# A minibinder for a DUF2218 protein, mutation by mutation

Our target was a DUF2218 domain-containing protein from Gammaproteobacteria.

Target sequence: MFRSTSHVRTESAARYVNRLCKHWGHKFEVELTPERGFIDFGDSNCELLAHPDHVLMILNSPDEDSLAHMQNVVADHLQRMANSESLEIAWQPAES

Starting binder sequence: SDEEEIEMMERILRRLEEADSREEVRELLRLAKRIRREGGREEESRRRIRELAREIILKLAIE

Predicted structure:
Amino acid sequence: MFRSTSHVRTESAARYVNRLCKHWGHKFEVELTPERGFIDFGDSNCELLAHPDHVLMILNSPDEDSLAHMQNVVADHLQRMANSESLEIAWQPAES
Amino acid sequence: SDEEEIEMMERILRRLEEADSREEVRELLRLAKRIRREGGREEESRRRIRELAREIILKLAIE
């Protein structure tokens, strides 16, 4: 498993996590609470933790190519859920 | 056979372009996940199955 994380500054983290999980819940298995989302993409998964001033995203994928593709997909969708708020999204490799 | 598993993944990918019900999409995805997990005896076949599984996931997730 390859892992990456992203800390995204926003005061609307819980709202965006909720929107994102409801969006993907039409196709994928999703766990959703007010402060946490988890999306099962199969071999990849994404956990989202809503904090008052940021969202922490934790992405797991089976290989580097899958991780890179899923990073782009998740970042694009988070930005879509934010509508007019411009988010700065960057991924960092997770330490083992 | 490895060839049959690869053909089934390709058929799933094509069928997903036409699927218009939540239930059908979930069933096709479940089958693709099973083939990804269990399919392929040769490494080259497993690599191709992984590539197709990735394509299926990306197609669904992008929407």

Every structure and every shift in binding here was computed, and none was checked by measurement.

## Helices 2 and 3 around the target's Lys27 and Phe28

Let's begin with A61W, in the binder's helix 3. Ala61 sat against the target's Phe28 and Phe41, while its backbone hydrogen-bonded to Trp24 and His77. The predicted effect on the binder's hold: far looser than the starting design's. The variant could not be placed reliably on the target. Most likely, a space that suited a methyl group had no room for an indole ring.

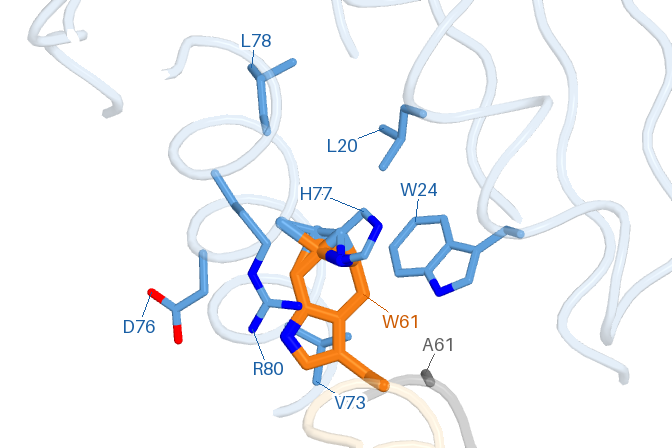
A61W near the target's Trp24, Val73 and His77, with the old side chain in gray, the new one in orange and target residues in blue. Each close-up shows one of several predicted models, with close polar atoms joined by dashes; some don't hold up in repeat predictions, and the text doesn't count them.

Next came L29P, in helix 2, where the leucine rested on the target's Phe28. This variant was predicted to bind less strongly than the running best, still the starting design. Its position on the target was uncertain. Proline lacks the amide hydrogen a helix needs, so it may have distorted helix 2 as well as removing a hydrophobic contact.

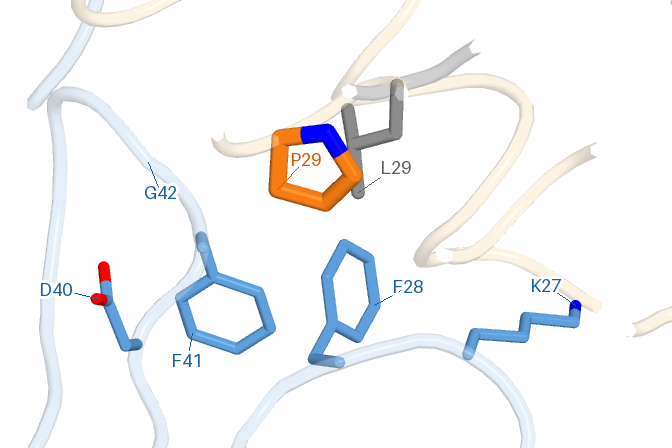
L29P, shown with the target's Lys27, Phe28 and Phe41.

One turn earlier, V25W replaced a valine that only grazed the target's Lys27. The variant showed reduced binding in the prediction, and no dependable arrangement of the complex emerged. Perhaps the valine's light contact did not mean there was space for something much larger.

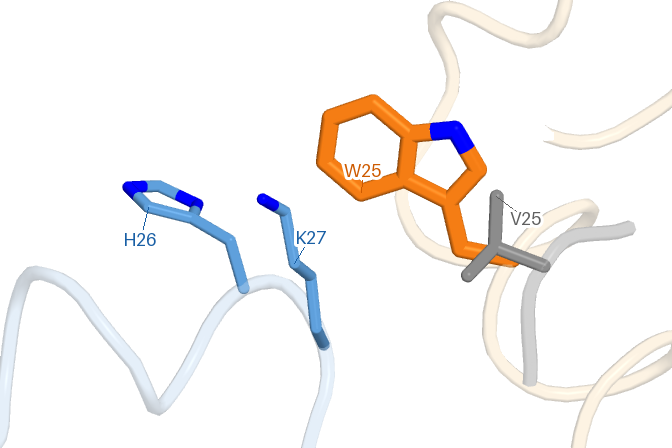
V25W beside the target's His26 and Lys27.

Then we looked at A61L, back at the alanine lying against the target's Phe28 and Phe41. The predicted call: binding fell sharply, so the starting design stayed. Again the binder had no well-defined placement. Leucine is smaller than tryptophan and usually suits aromatic neighbours, which suggests that this site had very little room to spare.

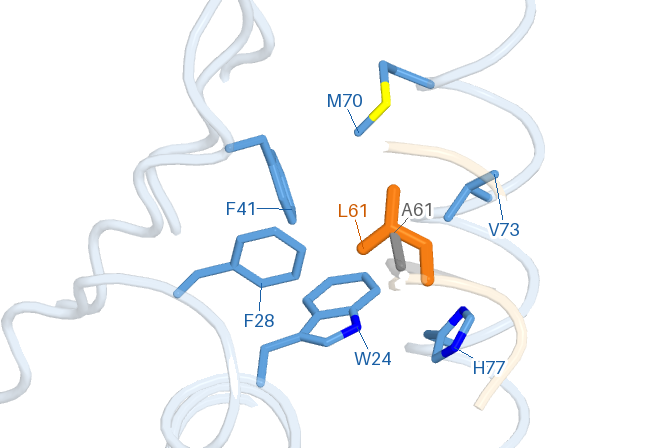
A61L among the target's Trp24, Phe28, Phe41 and His77.

## Polar contacts around the target's Arg80, His26 and Asp43

Next door was I62R. The binder's Ile62 hydrogen-bonded through its backbone to the target's His77 and Arg80. The modelled hold became tighter, and this variant became the running best. Arg62 only brushed the target's His69, Val73, His77 and Arg80, so the contacts did not explain the gain. A long, flexible side chain with a polar tip may simply have suited this partly polar surface.

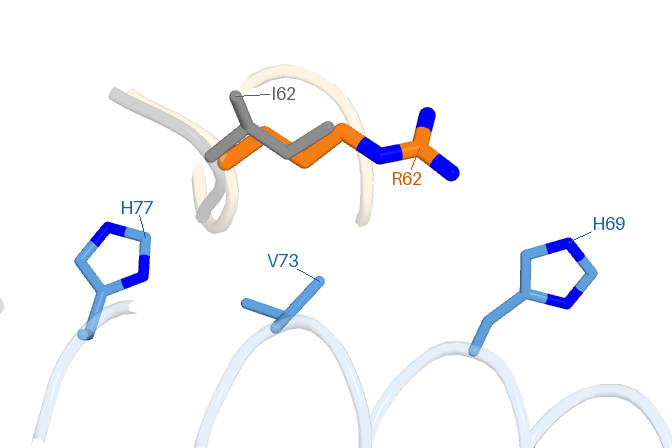
I62R with the target's His69, Val73 and His77.

With Arg62 carried forward, R26D reversed a charge in helix 2. Arg26 had formed a salt bridge with the target's Glu29 and a hydrogen bond to the backbone of Gly25. The variant was computed to bind less strongly than the running best. Asp26 made only glancing contact with the target's His26, and the binder's Arg22 lost its hydrogen bond to that histidine, although some packing was gained elsewhere. Aspartate was probably too short to replace arginine, and it could neither donate the same hydrogen bond nor pair with a glutamate.

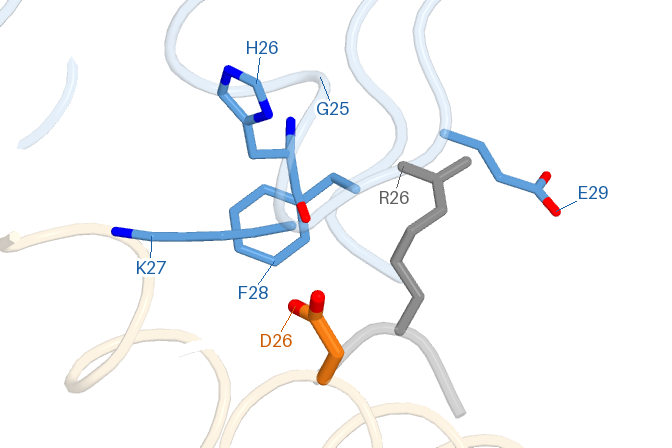
R26D alongside the target's Gly25 through Glu29.

R22D made the same charge reversal one turn away, where Arg22 lay against the target's His26 and hydrogen-bonded to it. This variant showed improved predicted binding and became the running best. Asp22 kept both kinds of contact with His26. A carboxylate may have been the better partner for a histidine with a lysine, the target's Lys27, beside it. Notice that the same substitution went opposite ways on neighbouring turns of one helix.

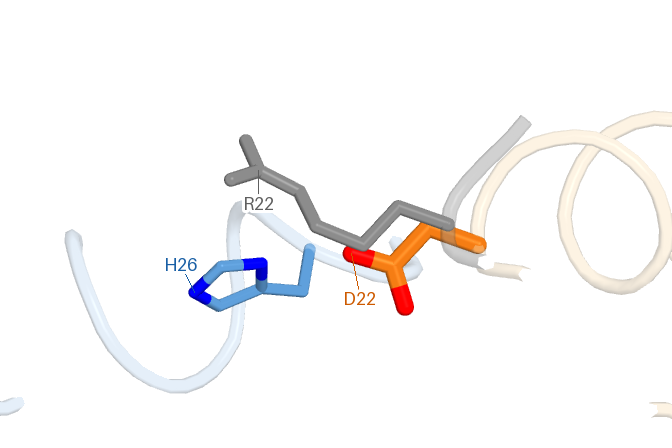
R22D next to the target's His26.

We turned to E63L, at the binder's C-terminus. Glu63 leaned on the target's Lys27 and formed a salt bridge with it, while its backbone hydrogen-bonded to His23. The prediction: a large drop in binding. Leu63 still touched Lys27 and made backbone hydrogen bonds to His23 and Arg80, but the salt bridge was gone. Lys27 also lost its packing with the binder's Arg26 and its hydrogen bond to the backbone of Leu60. The negative charge probably helped hold that lysine where several binder residues could use it.

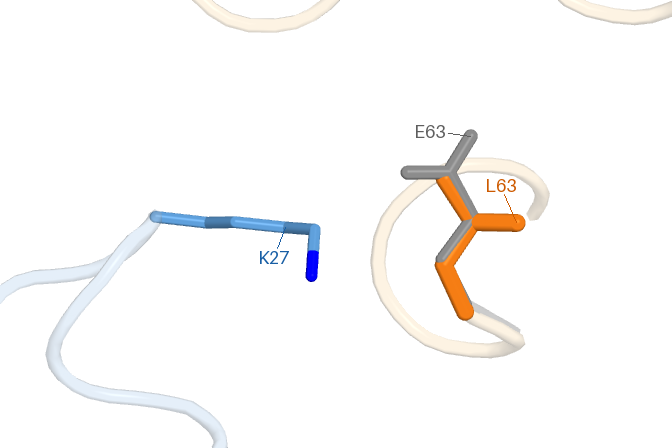
E63L with the target's Lys27.

R62N shortened the binder's Arg62, whose backbone, in the running best, hydrogen-bonded to the target's His77 and Arg80. The expected effect on the hold: looser. Asn62 merely skimmed the target's Val73, His77 and Arg80, and the binder's Leu60 lost its backbone hydrogen bond to Lys27. So polarity alone seemed insufficient here, and arginine's length or charge may have mattered.

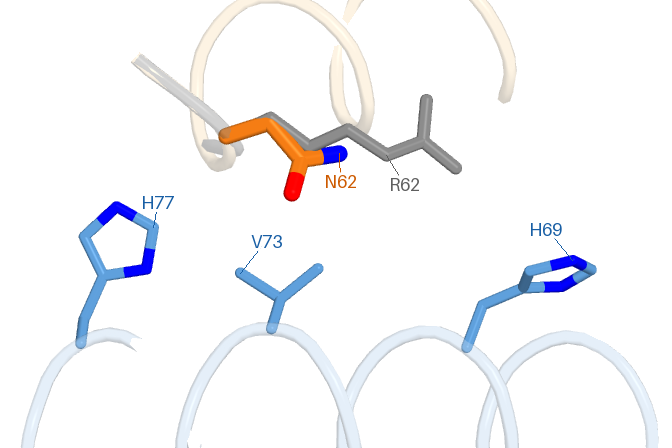
R62N near the target's His69, Val73 and His77.

Toward the far end of helix 2, R36H replaced an arginine that formed a salt bridge with the target's Asp43. The variant was predicted to bind about as strongly as the running best and was not kept. His36 rested against Asp43. Elsewhere, the binder's Arg54 gained a hydrogen bond to the target's Ser66, and Glu63 lost its backbone bond to the target's His23. The salt bridge may have been worth little, as is common when water competes for both charges.

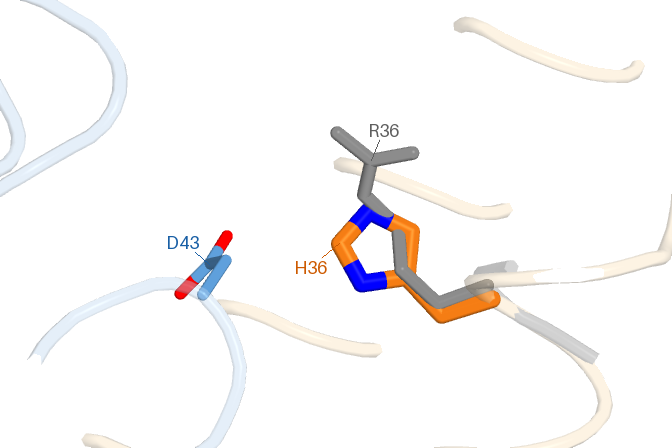
R36H beside the target's Asp43.

## The start of helix 2 and the target's His26

R26P brought us back to the binder's Arg26, which by now lay along the target's Lys27 and hydrogen-bonded to the backbone of His26. The variant showed reduced computed binding. Pro26 scarcely reached His26, and the binder's Asp22 lost both its hydrogen bond and its packing there. Like aspartate, proline lacked arginine's reach and donor groups, and it may also have bent this part of the helix.

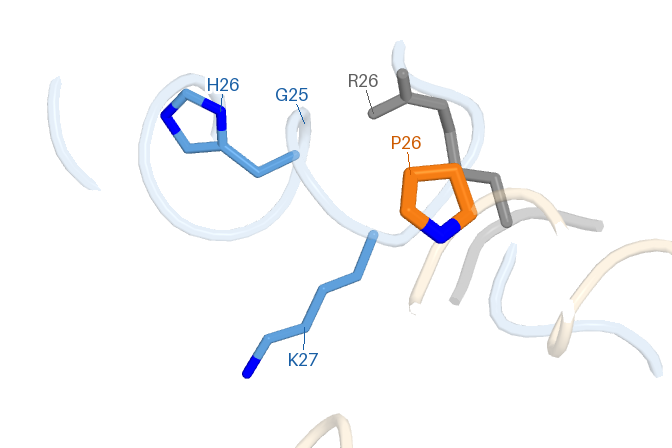
R26P with the target's Gly25, His26 and Lys27.

Then we considered D22G, which removed the side chain that touched and hydrogen-bonded to the target's His26. The predicted call: weaker binding. Gly22 made no lasting contact with the target. That supported a real contribution from the aspartate side chain, though glycine's flexibility could also have loosened the helix.

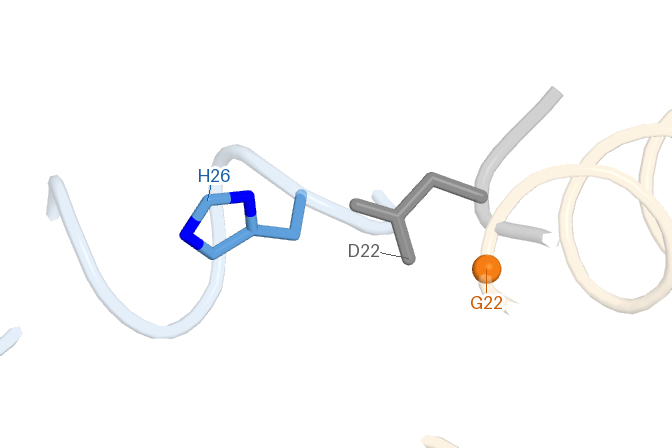
D22G beside the target's His26.

D22Y put an aromatic ring in place of that same aspartate, the partner of the target's His26. The predicted hold was far looser, and Asp22 stayed. Tyr22 lay on a different patch, the target's Phe28, Phe41 and Gly42, and hydrogen-bonded to the Gly42 backbone. Meanwhile, the binder's Arg26 lost its contacts with His26 and Lys27, and Leu29 left Phe28. The binder appeared to have shifted, giving the tyrosine new contacts at the expense of more useful ones.

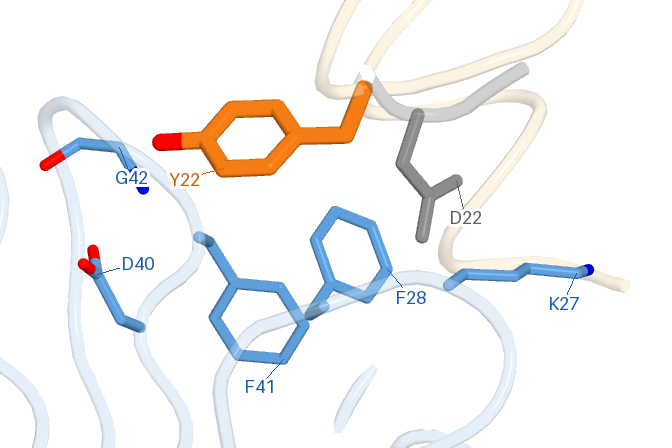
D22Y, with the old binder laid onto the new pose, near the target's Phe28, Phe41 and Gly42.

## Helix 1, away from the contact surface

E5K reversed the charge of a binder glutamate that had no persistent contact with the target. The variant was predicted to bind more strongly than the running best and took its place. Lys5 made no persistent contact either. The binder's Arg26 gained packing against the target's His26, while Glu63 lost its backbone hydrogen bond to His23. Those changes did not clearly explain the result. A longer-range electrostatic effect was one possibility.

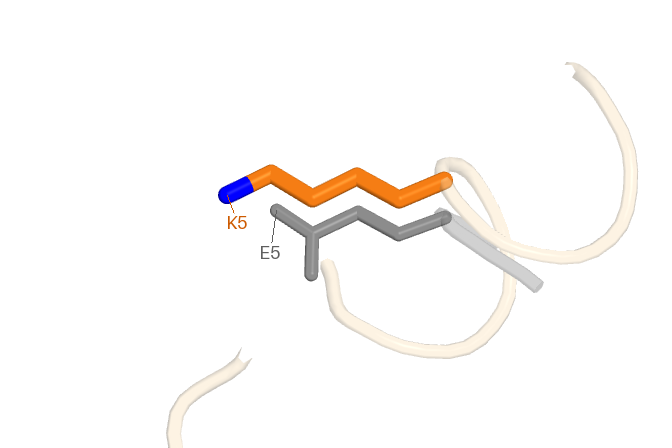
E5K, with no target residue close enough to be drawn.

## From the target's Phe28 across to Asp43

With Lys5 carried forward, L60I moved a branch point in helix 3. Leu60 sat against the target's Lys27 and Phe28, and its backbone hydrogen-bonded to Lys27. The variant showed improved modelled binding and became the running best. Ile60 kept the packing without the hydrogen bond. The binder's Ile57 now reached the target's Phe28, and Arg54 settled against Ser66. The target's Lys27 also changed salt-bridge partners, from the binder's Glu63 to Asp22. The altered shape probably let the whole binder seat a little differently.

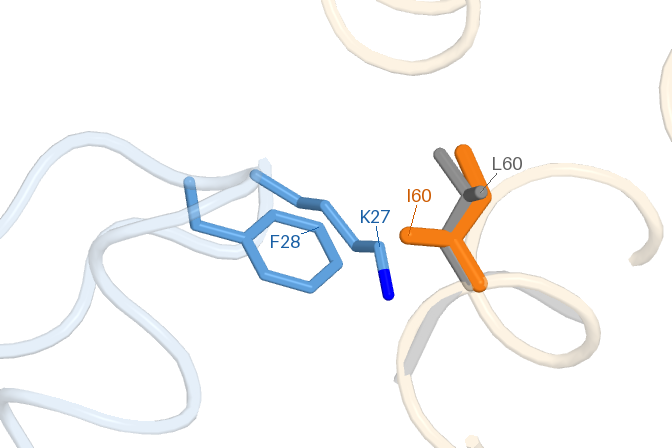
L60I against the target's Lys27 and Phe28.

We looked next at K33R, in helix 2, where the lysine only lightly touched the target's Asp40 and Gly42. The predicted call: essentially no change in binding, so Lys33 stayed. Arg33 made a hydrogen bond to the backbone of Asp40. Its benefit may have been offset by the cost of immobilizing a flexible side chain and stripping away its water.

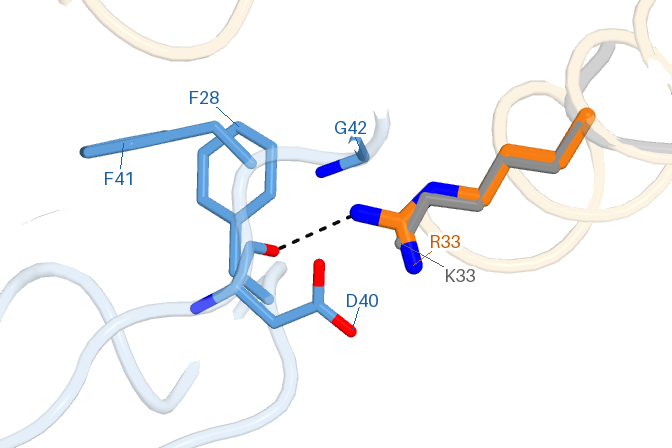
K33R near the target's Asp40, Phe41 and Gly42.

R36M took the charge off the binder's Arg36, still the salt-bridge partner of the target's Asp43. The computed hold was neither appreciably tighter nor looser, and Arg36 stayed. Met36 lay against Asp43, while packing was lost between the binder's Asp22 and the target's His26, and between Ile57 and the target's Phe28. As with histidine, the salt bridge appeared dispensable.

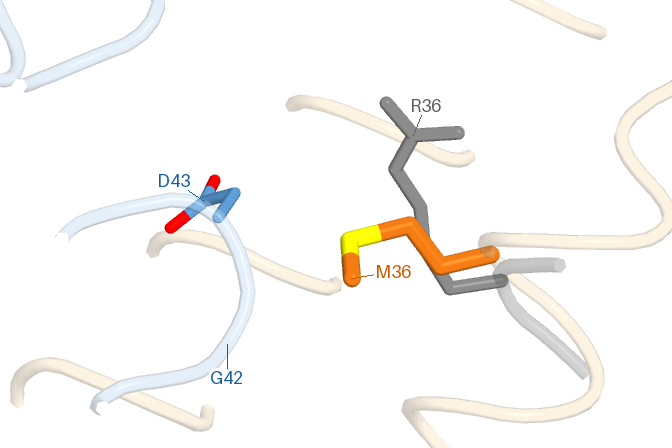
R36M with the target's Gly42 and Asp43.

## The interface as a whole

The best design in the series carried E5K, R22D, L60I and I62R. It was predicted to bind far better than the starting design, and its interface was modelled with confidence.

Final binder sequence: SDEEKIEMMERILRRLEEADSDEEVRELLRLAKRIRREGGREEESRRRIRELAREIILKIARE

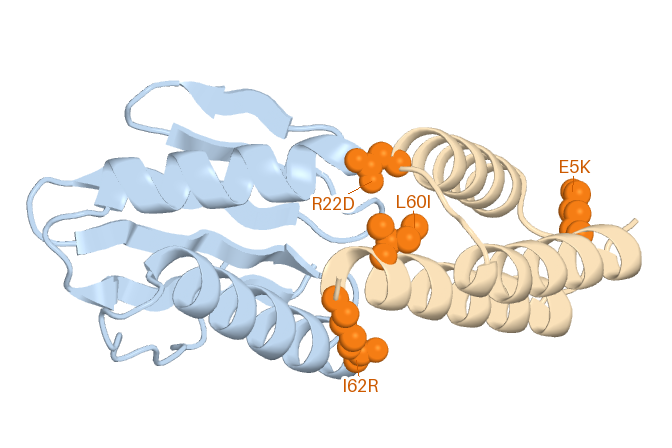
The whole final complex, with the target in pale blue, the binder in pale orange and the side chains that differ from the start as orange spheres.

So what did this target want from a binder? At the centre, the predictions favored a close hydrophobic fit over the target's Phe28 and Phe41, supplied by the binder's Leu29, Ile57, Ile60 and Ala61. Position 61 did best as a small alanine, with its backbone bonded to the target's Trp24 and His77, and position 60 did better as isoleucine than as leucine.

Around that centre, they favored particular polar partners for the target's His26 and Lys27: a short acid at binder position 22 and a long hydrogen-bond donor, arginine, at 26. Glutamate was much preferred to leucine at 63, though that comparison came before Lys27 changed partners. Arginine at 62 and lysine at 5 were also favored, for reasons the contacts left unclear. Positions 33 and 36 tolerated the substitutions tried, while the binder's Arg54, Ile57 and Leu58 made contacts whose worth was never tested by mutation.

Finally, the predictions argued against bulky side chains at binder positions 22, 25 and especially 61, against proline at 26 or 29 in helix 2, and against giving up reach with glycine at 22, aspartate at 26 or asparagine at 62.